Client: The starting design is a 65-residue minibinder, set against a dienelactone hydrolase domain-containing protein from Cyanophyceae. Here are both chains.
Target sequence: MSQIEIKTTHVRVPNQDLQIEAYLAQPAREGKFAAVIVFQEIFGVNSNIREITELIAQQGYVAIAPAMYQRIAPGFTRDFSPEHLAFSPEAYQLGLQYYQQVKYAEIFSDIQAAIAYLKTLPSANRYLEDKGDDCDRELLVV
Starting design: RFELVRNGGFIVVIDHDAPPELRPVYREQVALARDVRDYLRAQGDPPPPIAVPVSADDADAALAR

Predicted structure:
Amino acid sequence: MSQIEIKTTHVRVPNQDLQIEAYLAQPAREGKFAAVIVFQEIFGVNSNIREITELIAQQGYVAIAPAMYQRIAPGFTRDFSPEHLAFSPEAYQLGLQYYQQVKYAEIFSDIQAAIAYLKTLPSANRYLEDKGDDCDRELLVV
Amino acid sequence: RFELVRNGGFIVVIDHDAPPELRPVYREQVALARDVRDYLRAQGDPPPPIAVPVSADDADAALAR
């Protein structure tokens, strides 16, 4: 399948009193598309996660990457350094520290809020579902 | 570069350039993603797929469930 032109936006997803920062990527053309939730790595919604979100949208999805550290370290991101071919030791230390503070109940609630947010978008397809464990594997991007 | 493979409840994002020290973290992230999927399935509405980064070594485990 050819790649689709996309548009991207930084959005805030409401969850009660919390505003969860998120990166949203979707096809630029009008239409209804299935949705995907993108999990961040330990370094926040950094350039790597934004690239992944865009690749998924280019396959015809509405993709959103919510910041899982919004309750812990809002705005935290660290990028891979192409000049040093590494993340800094500080990035690993902080990323692991914040990841260990993530609470399941809060993540469950925040992901449900992201799904509710997606349902408000005119581009989201009404069939927002996984296909179950019995689906054949499908290669999306090489 | 990234290889993306869909399996029902996941889009497994295989990071072929992943640093080796991230492998244990990726396993923890897959476990969290699986727990979120199972939680969302229990809420009655089918959830959207979850995209989760993995190393190539862990891809089969992520795709199994």
């Amino acid at each position: 399948m050819s790649q689709i032109e996309i548009k991207t936006t930084h959005v805030r997803v409401p969850n009660q009193d919390l505003q969860i920062e998120a990166y949203l990527a979707q096809p630029a053309r009008e239409g209804k598309f299935a949705a995907v939730i993108v999990f961040q790595e330990i370094f926040g919604v950094n350039s790597n996660i934004r690239e992944i979100t865009e690749l998924i949208a280019q396959q015809g999805y509405v993709a959103i990457a919510p910041a899982m550290y919004q309750r812990i370290a809002p705005g935290f991101t660290r990028d891979f350094s192409p000049e040093h071919l590494a993340f800094s030791p500080e990035a690993y230390q902080l990323g692991l520290q914040y990841y260990q503070q993530v609470k399941y109940a809060e993540i469950f609630s925040d992901i449900q809020a992201a799904i509710a947010y997606l349902k408000t978008l005119p581009s989201a397809n009404r069939y927002l579902e996984d296909k179950g464990d019995d689906c054949d594997r499908e290669l999306l991007v090489v | 570069r990234f290889e993306l493979v869909r399996n029902g409840g996941f889009i497994v994002v295989i990071d072929h350039d992943a640093p080796p020290e991230l492998r244990p973290v990726y396993r923890e992230q897959v476990a969290l993603a699986r727990d979120v999927r199972d939680y969302l399935r229990a809420q009655g509405d089918p959830p959207p797929p979850i995209a989760v980064p993995v190393s190539a070594d862990d891809a089969d485990a992520a795709l199994a469930r």
How does it sit?

Consultant: Three parts of the binder do most of the work. Its first strand runs along a target strand: Phe2 rests on the target's Asn48, Glu51, Ile52 and Leu55, Leu4 reaches Leu55, Ile56 and Val141, and Arg6 hydrogen-bonds to Tyr61. Its long helix, from about Glu21 to Arg41, lies over the target's Phe39, Tyr99, Tyr104 and Phe108. A later stretch, Pro48 to Pro53, pairs with the target strand around Ile37. I call the best design so far the parent sequence. Every structure and every binding outcome we discuss is computed from models, not measured at the bench.

Client: Does the binder bind the target better with isoleucine in place of Leu32, serine in place of Tyr39 and aspartate in place of Arg41, all on the helix?

Consultant: No, worse, by prediction. In the parent sequence, Arg41 forms salt bridges with the target's Asp130 and Asp133, and Tyr39 covers Phe108 and Gln112. The new Asp41 has no lasting contact, while Ser39 keeps only a hydrogen bond to Gln112. Ile32 still covers Phe39 and Tyr104 and adds Ile107. The binder also sits differently. Putting a negative charge near two target aspartates probably hurts, though the three edits can't be separated.

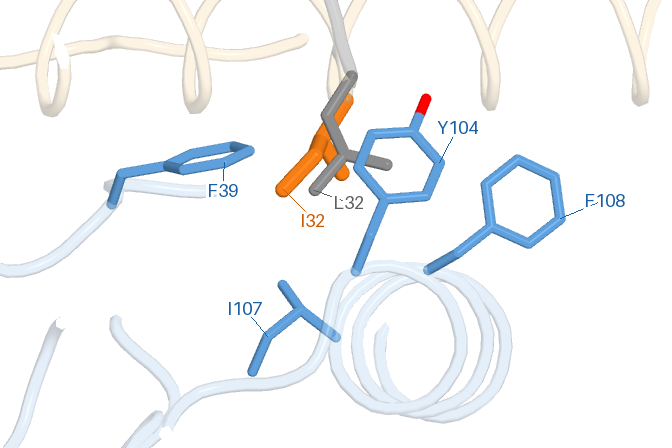
Isoleucine in place of Leu32, with the old side chain gray, the new one orange and the target's Phe39, Tyr104, Ile107 and Phe108 blue. Dashes in these pictures mark polar contacts in a single prediction; some don't hold up in repeat predictions, and the text doesn't count them.

Client: How would binding shift if the binder took on tryptophan in place of Glu3 and histidine in place of Arg6, both on the first strand?

Consultant: It would likely weaken. Arg6 starts with a hydrogen bond to the target's Tyr61, packing against Lys131 and Leu140, and backbone pairing with Glu138. His6 only grazes Cys135, Asp136 and Arg137, and Trp3 makes light contact with Leu139 and Leu140. The binder shifts, and Phe2 loses Glu51, Ile52 and Leu55. New backbone bonds from Leu4 and Gly9 don't appear to compensate. Histidine is shorter than arginine and usually uncharged, which may be part of it.

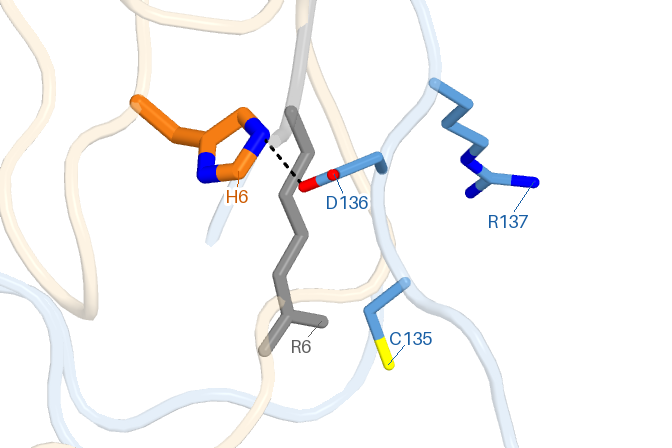
Histidine in place of Arg6, shown with the target's Cys135, Asp136 and Arg137.

Client: Which better describes the variant with leucine in place of Val25, methionine in place of Arg41 and glycine in place of Ala51: a stronger binder than the parent sequence, or a weaker one?

Consultant: A much weaker one, as predicted. Val25 normally rests on the target's Ile42, Arg41 pairs with Asp130 and Asp133, and Ala51 bonds through its backbone to Ile37 and Phe39 while touching Val38. With all three edits, the model finds no placement it can trust, so there are no new contacts to read. Methionine gives up the charge that faces the two aspartates, a plausible cost, but nothing here isolates it.

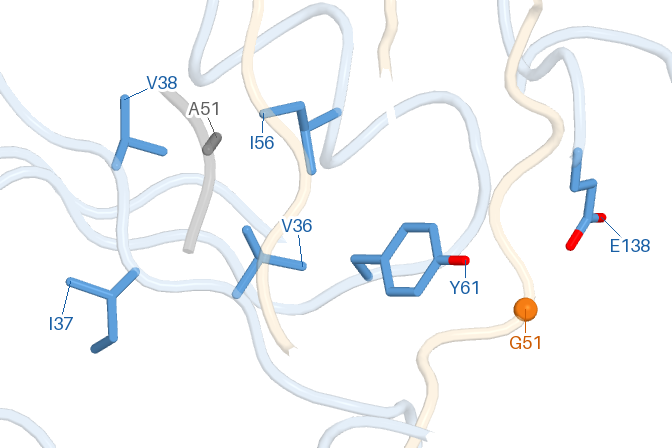
Glycine in place of Ala51, laid onto the earlier design's pose, with the target's Val36, Ile37, Val38, Ile56, Tyr61 and Glu138.

Client: We would like to know whether the variant with arginine in place of Asp35, on the helix, should be considered a downgrade.

Consultant: Yes, a large one, according to the predictions. Asp35 hydrogen-bonds to the target's Tyr104 and packs against it. With arginine there, the modelled complex has no dependable arrangement. The edit reverses the charge and adds considerable length, but the contacts alone don't explain so steep a fall.

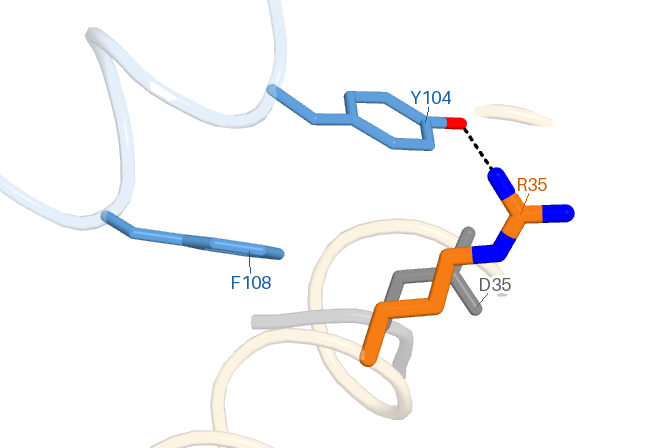
Arginine in place of Asp35, shown with the target's Tyr104 and Phe108.

Client: Does the binder bind better with methionine in place of Leu63, on the second helix?

Consultant: No, about the same, by prediction. Leu63 lies against the target's Arg137, and Met63 does too. Elsewhere, Leu22 gains Ile42 and Tyr39 gains a hydrogen bond to Gln112, while Gln29 loses its side-chain bond to the backbone of Ile42. Both residues are nonpolar and similar in size, which probably accounts for the small effect. The parent sequence stays as it was.

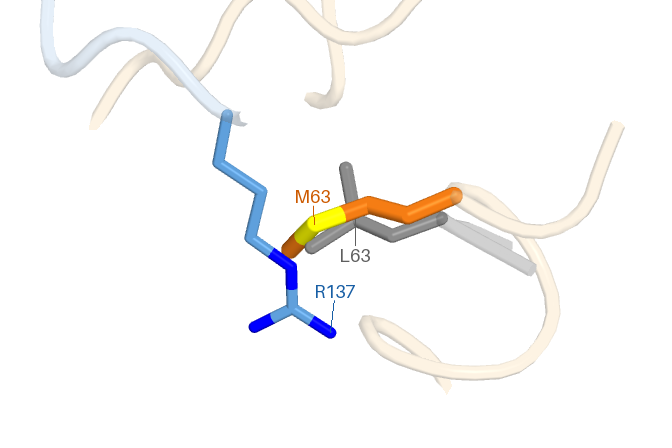
Methionine in place of Leu63, shown with the target's Arg137.

Client: How would binding shift with leucine in place of Gln29, midway along the helix?

Consultant: It would likely weaken, and by a lot. Gln29 packs against the target's Glu41 and Tyr99, and its side chain hydrogen-bonds to the backbone of Ile42. Leucine cannot make that bond, and the model no longer settles on a credible pose. The lost bond may contribute, but it seems thin as a full explanation.

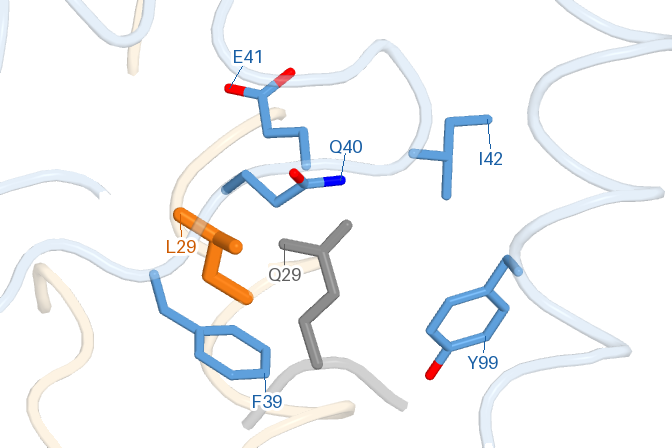
Leucine in place of Gln29, shown with the target's Phe39, Gln40, Glu41, Ile42 and Tyr99.

Client: Which better describes the variant with glycine in place of Ile11, phenylalanine in place of Leu32 and phenylalanine in place of Pro49: stronger than the parent sequence, or weaker?

Consultant: Weaker, as modelled. Two of the edits add contact. Phe32 keeps Phe39 and Tyr104 and reaches Ile107, Phe108 and Ile111; Phe49 adds a backbone bond to Ala35 and touches Val36 and Leu128. Against that, Ile11 had covered the target's Val36 and Leu140, and Gly11 holds nothing steadily. Leu4 also loses Ile56 and Val141. Glycine's missing side chain is a likely cost, though the edits came together.

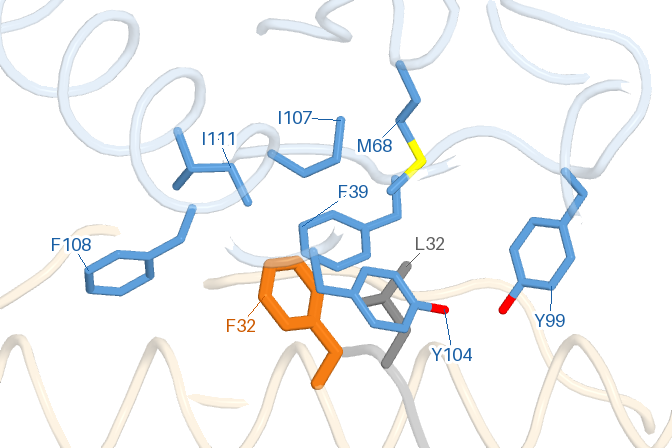
Phenylalanine in place of Leu32, shown with the target's Phe39, Met68, Tyr99, Tyr104, Ile107, Phe108 and Ile111.

Client: Should the variant with threonine in place of Ile11, leucine in place of Glu21 and alanine in place of Pro48 be considered a downgrade?

Consultant: Yes, a severe one on the predictions. In the parent sequence, Ile11 covers the target's Val36 and Leu140, Glu21 hydrogen-bonds to Tyr92, and Pro48 sits in the loop against Ala35, Ile37 and Ile115. With the edits, the binder's position can't be modelled with any assurance. Threonine is more polar than isoleucine, which may suit that nonpolar patch poorly, but the blame can't be divided among the three.

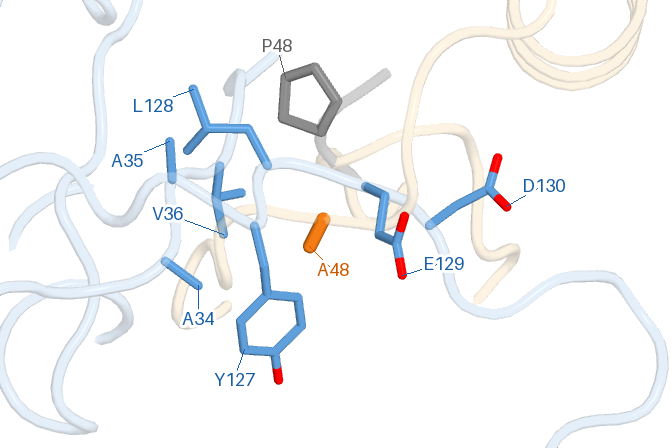
Alanine in place of Pro48, laid onto the earlier design's pose, with the target's Ala34, Ala35, Val36, Tyr127, Leu128, Glu129 and Asp130.

Client: Does the binder bind better with isoleucine in place of Leu32, alanine in place of Pro53 and alanine in place of Leu63?

Consultant: No, far worse, by prediction. Ile32 keeps the target's Phe39 and Tyr104. Pro53 had rested on Glu41 and Ile52, and Ala53 merely brushes Glu41. Ala63 loses Arg137 altogether. The binder shifts, and Leu4 drops its backbone bond and packing with Val141. The smaller alanines probably give up useful surface, but which edit matters most is unresolved.

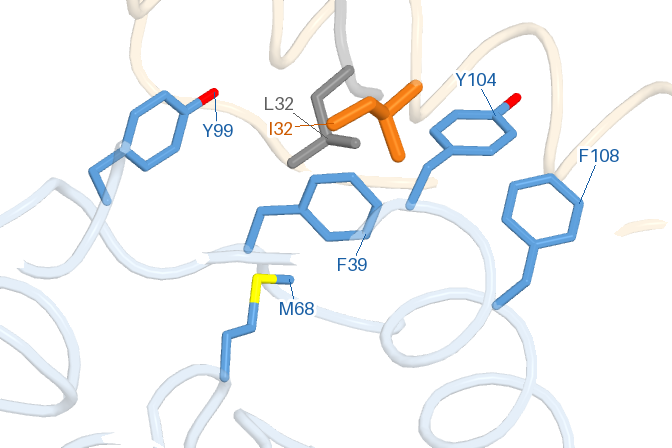
Isoleucine in place of Leu32, shown with the target's Phe39, Met68, Tyr99, Tyr104 and Phe108.

Client: How would binding shift with leucine in place of Val25 and nothing else changed?

Consultant: It would likely weaken greatly. Val25 sits on the helix against the target's Ile42, and with leucine the model yields no pose worth relying on. Here the edit stands alone, so the predicted loss belongs to it. Both side chains are nonpolar, so leucine's extra bulk is the likelier problem.

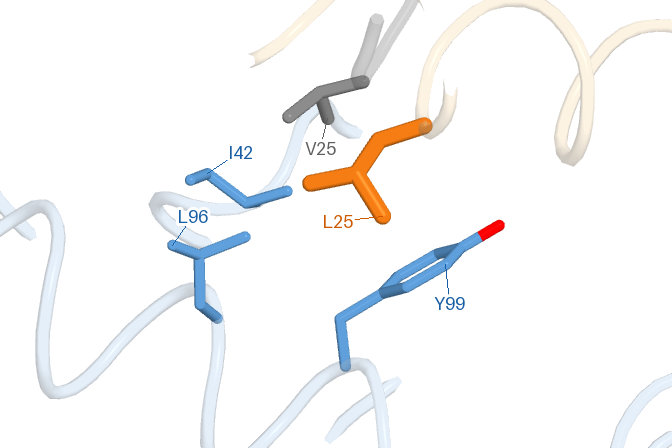
Leucine in place of Val25, shown with the target's Ile42, Leu96 and Tyr99.

Client: Which better describes the variant with threonine in place of Pro53, at the end of the third strand: stronger or weaker?

Consultant: Stronger, on the predictions, so Thr53 joins the parent sequence. Pro53 touches the target's Glu41 and Ile52; Thr53 keeps Glu41 and lets Ile52 go. Gln29's side chain moves its hydrogen bond from the backbone of Ile42 to that of Gln40, and Asn7 loses Arg137. The contact count doesn't explain the gain, though threonine's polar side chain may suit a charged neighbor like Glu41 better.

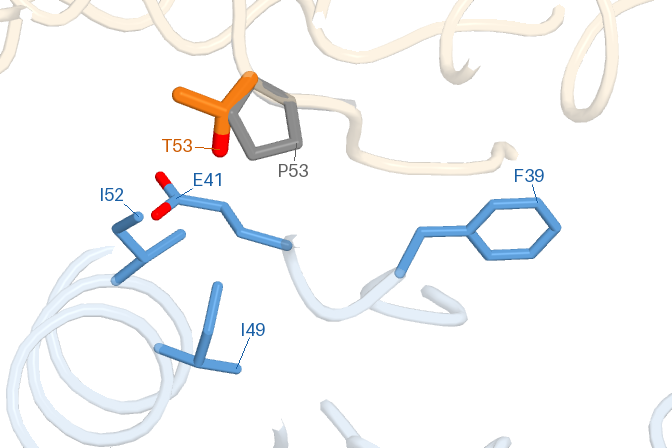
Threonine in place of Pro53, shown with the target's Phe39, Glu41, Ile49 and Ile52.

Client: With Thr53 in place, is threonine in place of Val5, on the first strand, a downgrade?

Consultant: Yes, a large one, as computed. Val5 itself touches the target only lightly, at Arg137, Glu138 and Leu139, and Thr5 grazes Tyr61 and Cys135 instead. The wider change is in the pose: Phe2 loses Asn48 and Glu51, and Leu4 loses Leu55, while Gly9 gains backbone bonds to Ala35 and Ile37. Threonine is close to valine in size but more polar; whether that polarity moves the strand isn't clear from the contacts.

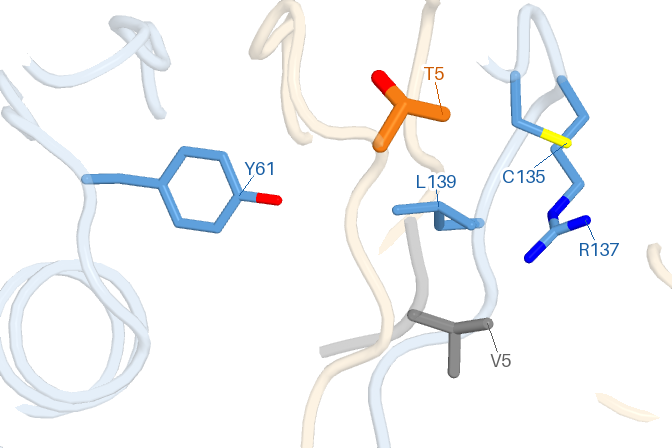
Threonine in place of Val5, shown with the target's Tyr61, Cys135, Arg137 and Leu139.

Client: Does the binder bind better with glutamate in place of Tyr39 and leucine in place of Pro49?

Consultant: Yes, better, by prediction, and both edits enter the parent sequence. Tyr39 covers the target's Phe108 and Gln112; Glu39 keeps Phe108, gives up Gln112, and hydrogen-bonds to Tyr104. Leu49 keeps the backbone bond to Ile37, adds one to Ala35, and trades Leu128 for Val36 and Tyr61. Some contacts go, including Glu21's bond to Tyr92 and Tyr26's to Glu41. Leucine's nonpolar side chain probably suits Val36, but the two edits share the credit.

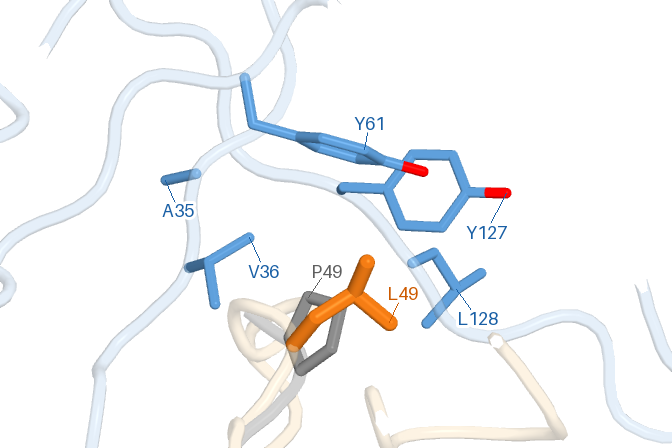
Leucine in place of Pro49, shown with the target's Ala35, Val36, Tyr61, Tyr127 and Leu128.

Client: Now that Thr53, Glu39 and Leu49 are in, how would binding shift with tyrosine in place of Phe2, arginine in place of Tyr26 and arginine in place of Asp35?

Consultant: It would probably strengthen, and all three are carried forward. Tyr2 keeps the target's Glu51, Ile52 and Leu55 but loses Asn48. Tyr26 had only packed against Glu41, whereas Arg26 forms a salt bridge with it; that pairing of opposite charges is the most readable gain. Arg35 still packs on Tyr104, without Asp35's backbone bond. Arginine at 35 did badly alone in the starting design, so its effect seems to depend on the surrounding sequence, and nothing shows which change makes the difference.

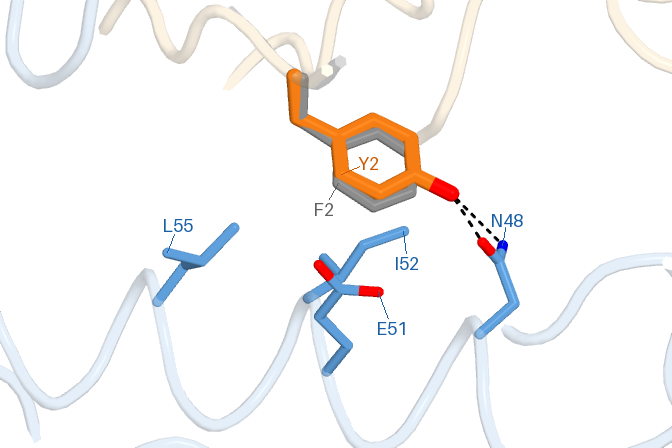
Tyrosine in place of Phe2, shown with the target's Asn48, Glu51, Ile52 and Leu55.

Client: Which better describes the variant with alanine in place of both Glu28 and Gln43, on the helix: stronger or weaker than this parent sequence?

Consultant: Neither; it is predicted to bind equivalently. Glu28 hardly meets the target's Tyr99, while Ala28 packs against it. Gln43 touches Phe108 and hydrogen-bonds to Gln112, and Ala43 loses both. A small gain at 28 may offset the loss at 43, but the pair can't be separated. Neither edit is kept.

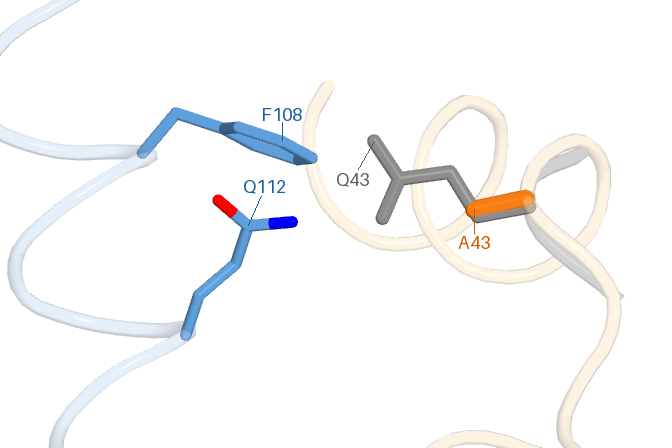
Alanine in place of Gln43, shown with the target's Phe108 and Gln112.

Client: Is the variant with isoleucine in place of Glu3, lysine in place of Arg6 and isoleucine in place of Gln29 a downgrade?

Consultant: No, essentially a lateral move, as modelled, and the parent sequence stands. Lys6 keeps Arg6's salt bridges to the target's Asp130 and Glu138 and its backbone pairing with Glu138, losing the hydrogen bond to Tyr61. The retained positive charge plausibly limits the damage. Ile29 gives up the side-chain bond to the backbone of Gln40 but packs on Phe39, Glu41 and Tyr99. Ile3 touches Leu139, Val141 and Val142 only lightly.

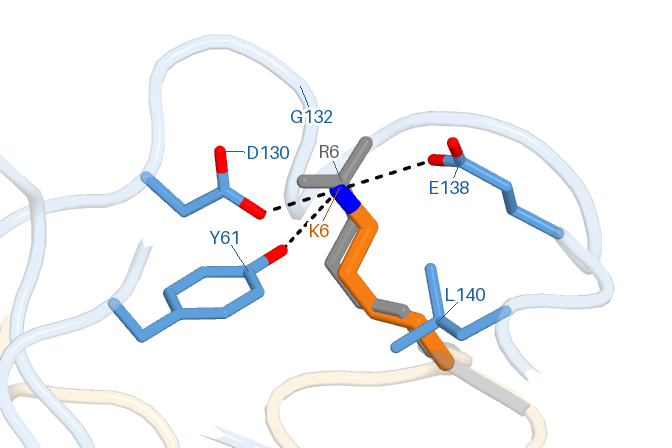
Lysine in place of Arg6, shown with the target's Tyr61, Asp130, Gly132, Glu138 and Leu140.

Client: Does the binder bind better with asparagine in place of Leu4, on the first strand?

Consultant: No, worse, by prediction. Leu4 packs on the target's Leu55, Ile56 and Val141 and pairs through its backbone with Leu140 and Val141. Asn4 has only faint contact with Gln59, Glu138 and Val141. Tyr2 loses Glu51 and Leu55, and Arg6 loses its backbone bond to Glu138. A polar side chain is probably a poor match for that nonpolar pocket.

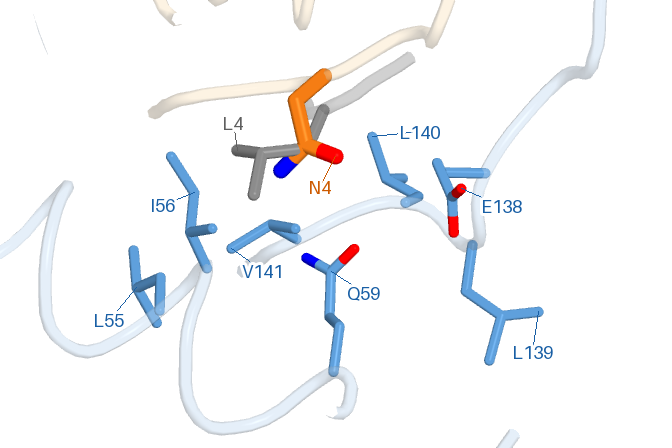
Asparagine in place of Leu4, shown with the target's Leu55, Ile56, Gln59, Glu138, Leu139, Leu140 and Val141.

Client: Which sequence comes out best overall?

Consultant: The parent sequence carrying Tyr2, Arg26, Arg35, Glu39, Leu49 and Thr53. It is predicted to bind far better than the starting design, and its modelled interface is a confident one.
Final design: RYELVRNGGFIVVIDHDAPPELRPVRREQVALARRVRDELRAQGDPPPLIAVTVSADDADAALAR

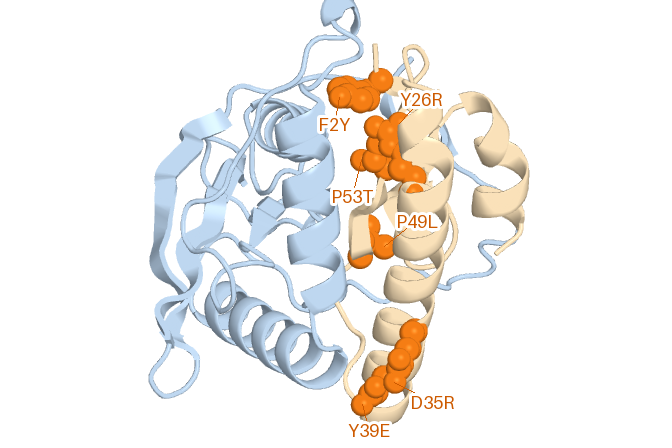
The whole final complex, with the target pale blue, the binder pale orange, and the side chains that differ from the start shown as orange spheres.

Client: What does this target want from a binder?

Consultant: The predictions favor a first strand that stays nonpolar where it meets the target's Leu55, Ile56 and Val141. Leucine at 4 and valine at 5 are the clearest cases, since a polar replacement at either costs binding on its own. An aromatic residue at 2 fits beside Ile52 and Leu55. Position 6 favors a positive charge facing Asp130 and Glu138: lysine holds up in a mixed set, while histidine appears in a weaker one.

On the helix, keep valine at 25, where leucine alone is predicted to be very costly. Arginine at 26 makes sense opposite Glu41, and glutamate at 39 can bond to Tyr104, though both arrived with other edits. Position 35 depends on context: arginine fails in the starting design and is accepted in the later one. Position 29 is also unsettled, since leucine alone fails but isoleucine passes in a later set.

On the third strand, threonine at 53 helps by itself, and leucine at 49 looks favorable beside Val36, though it came with Glu39. Position 63 tolerates methionine. Avoid trimming nonpolar contacts, such as Ile11 on Val36 and Leu140, and be wary of removing the positive charge at 41; both cautions rest on grouped edits, so they are weaker lessons than those for 4, 5, 25 and 53.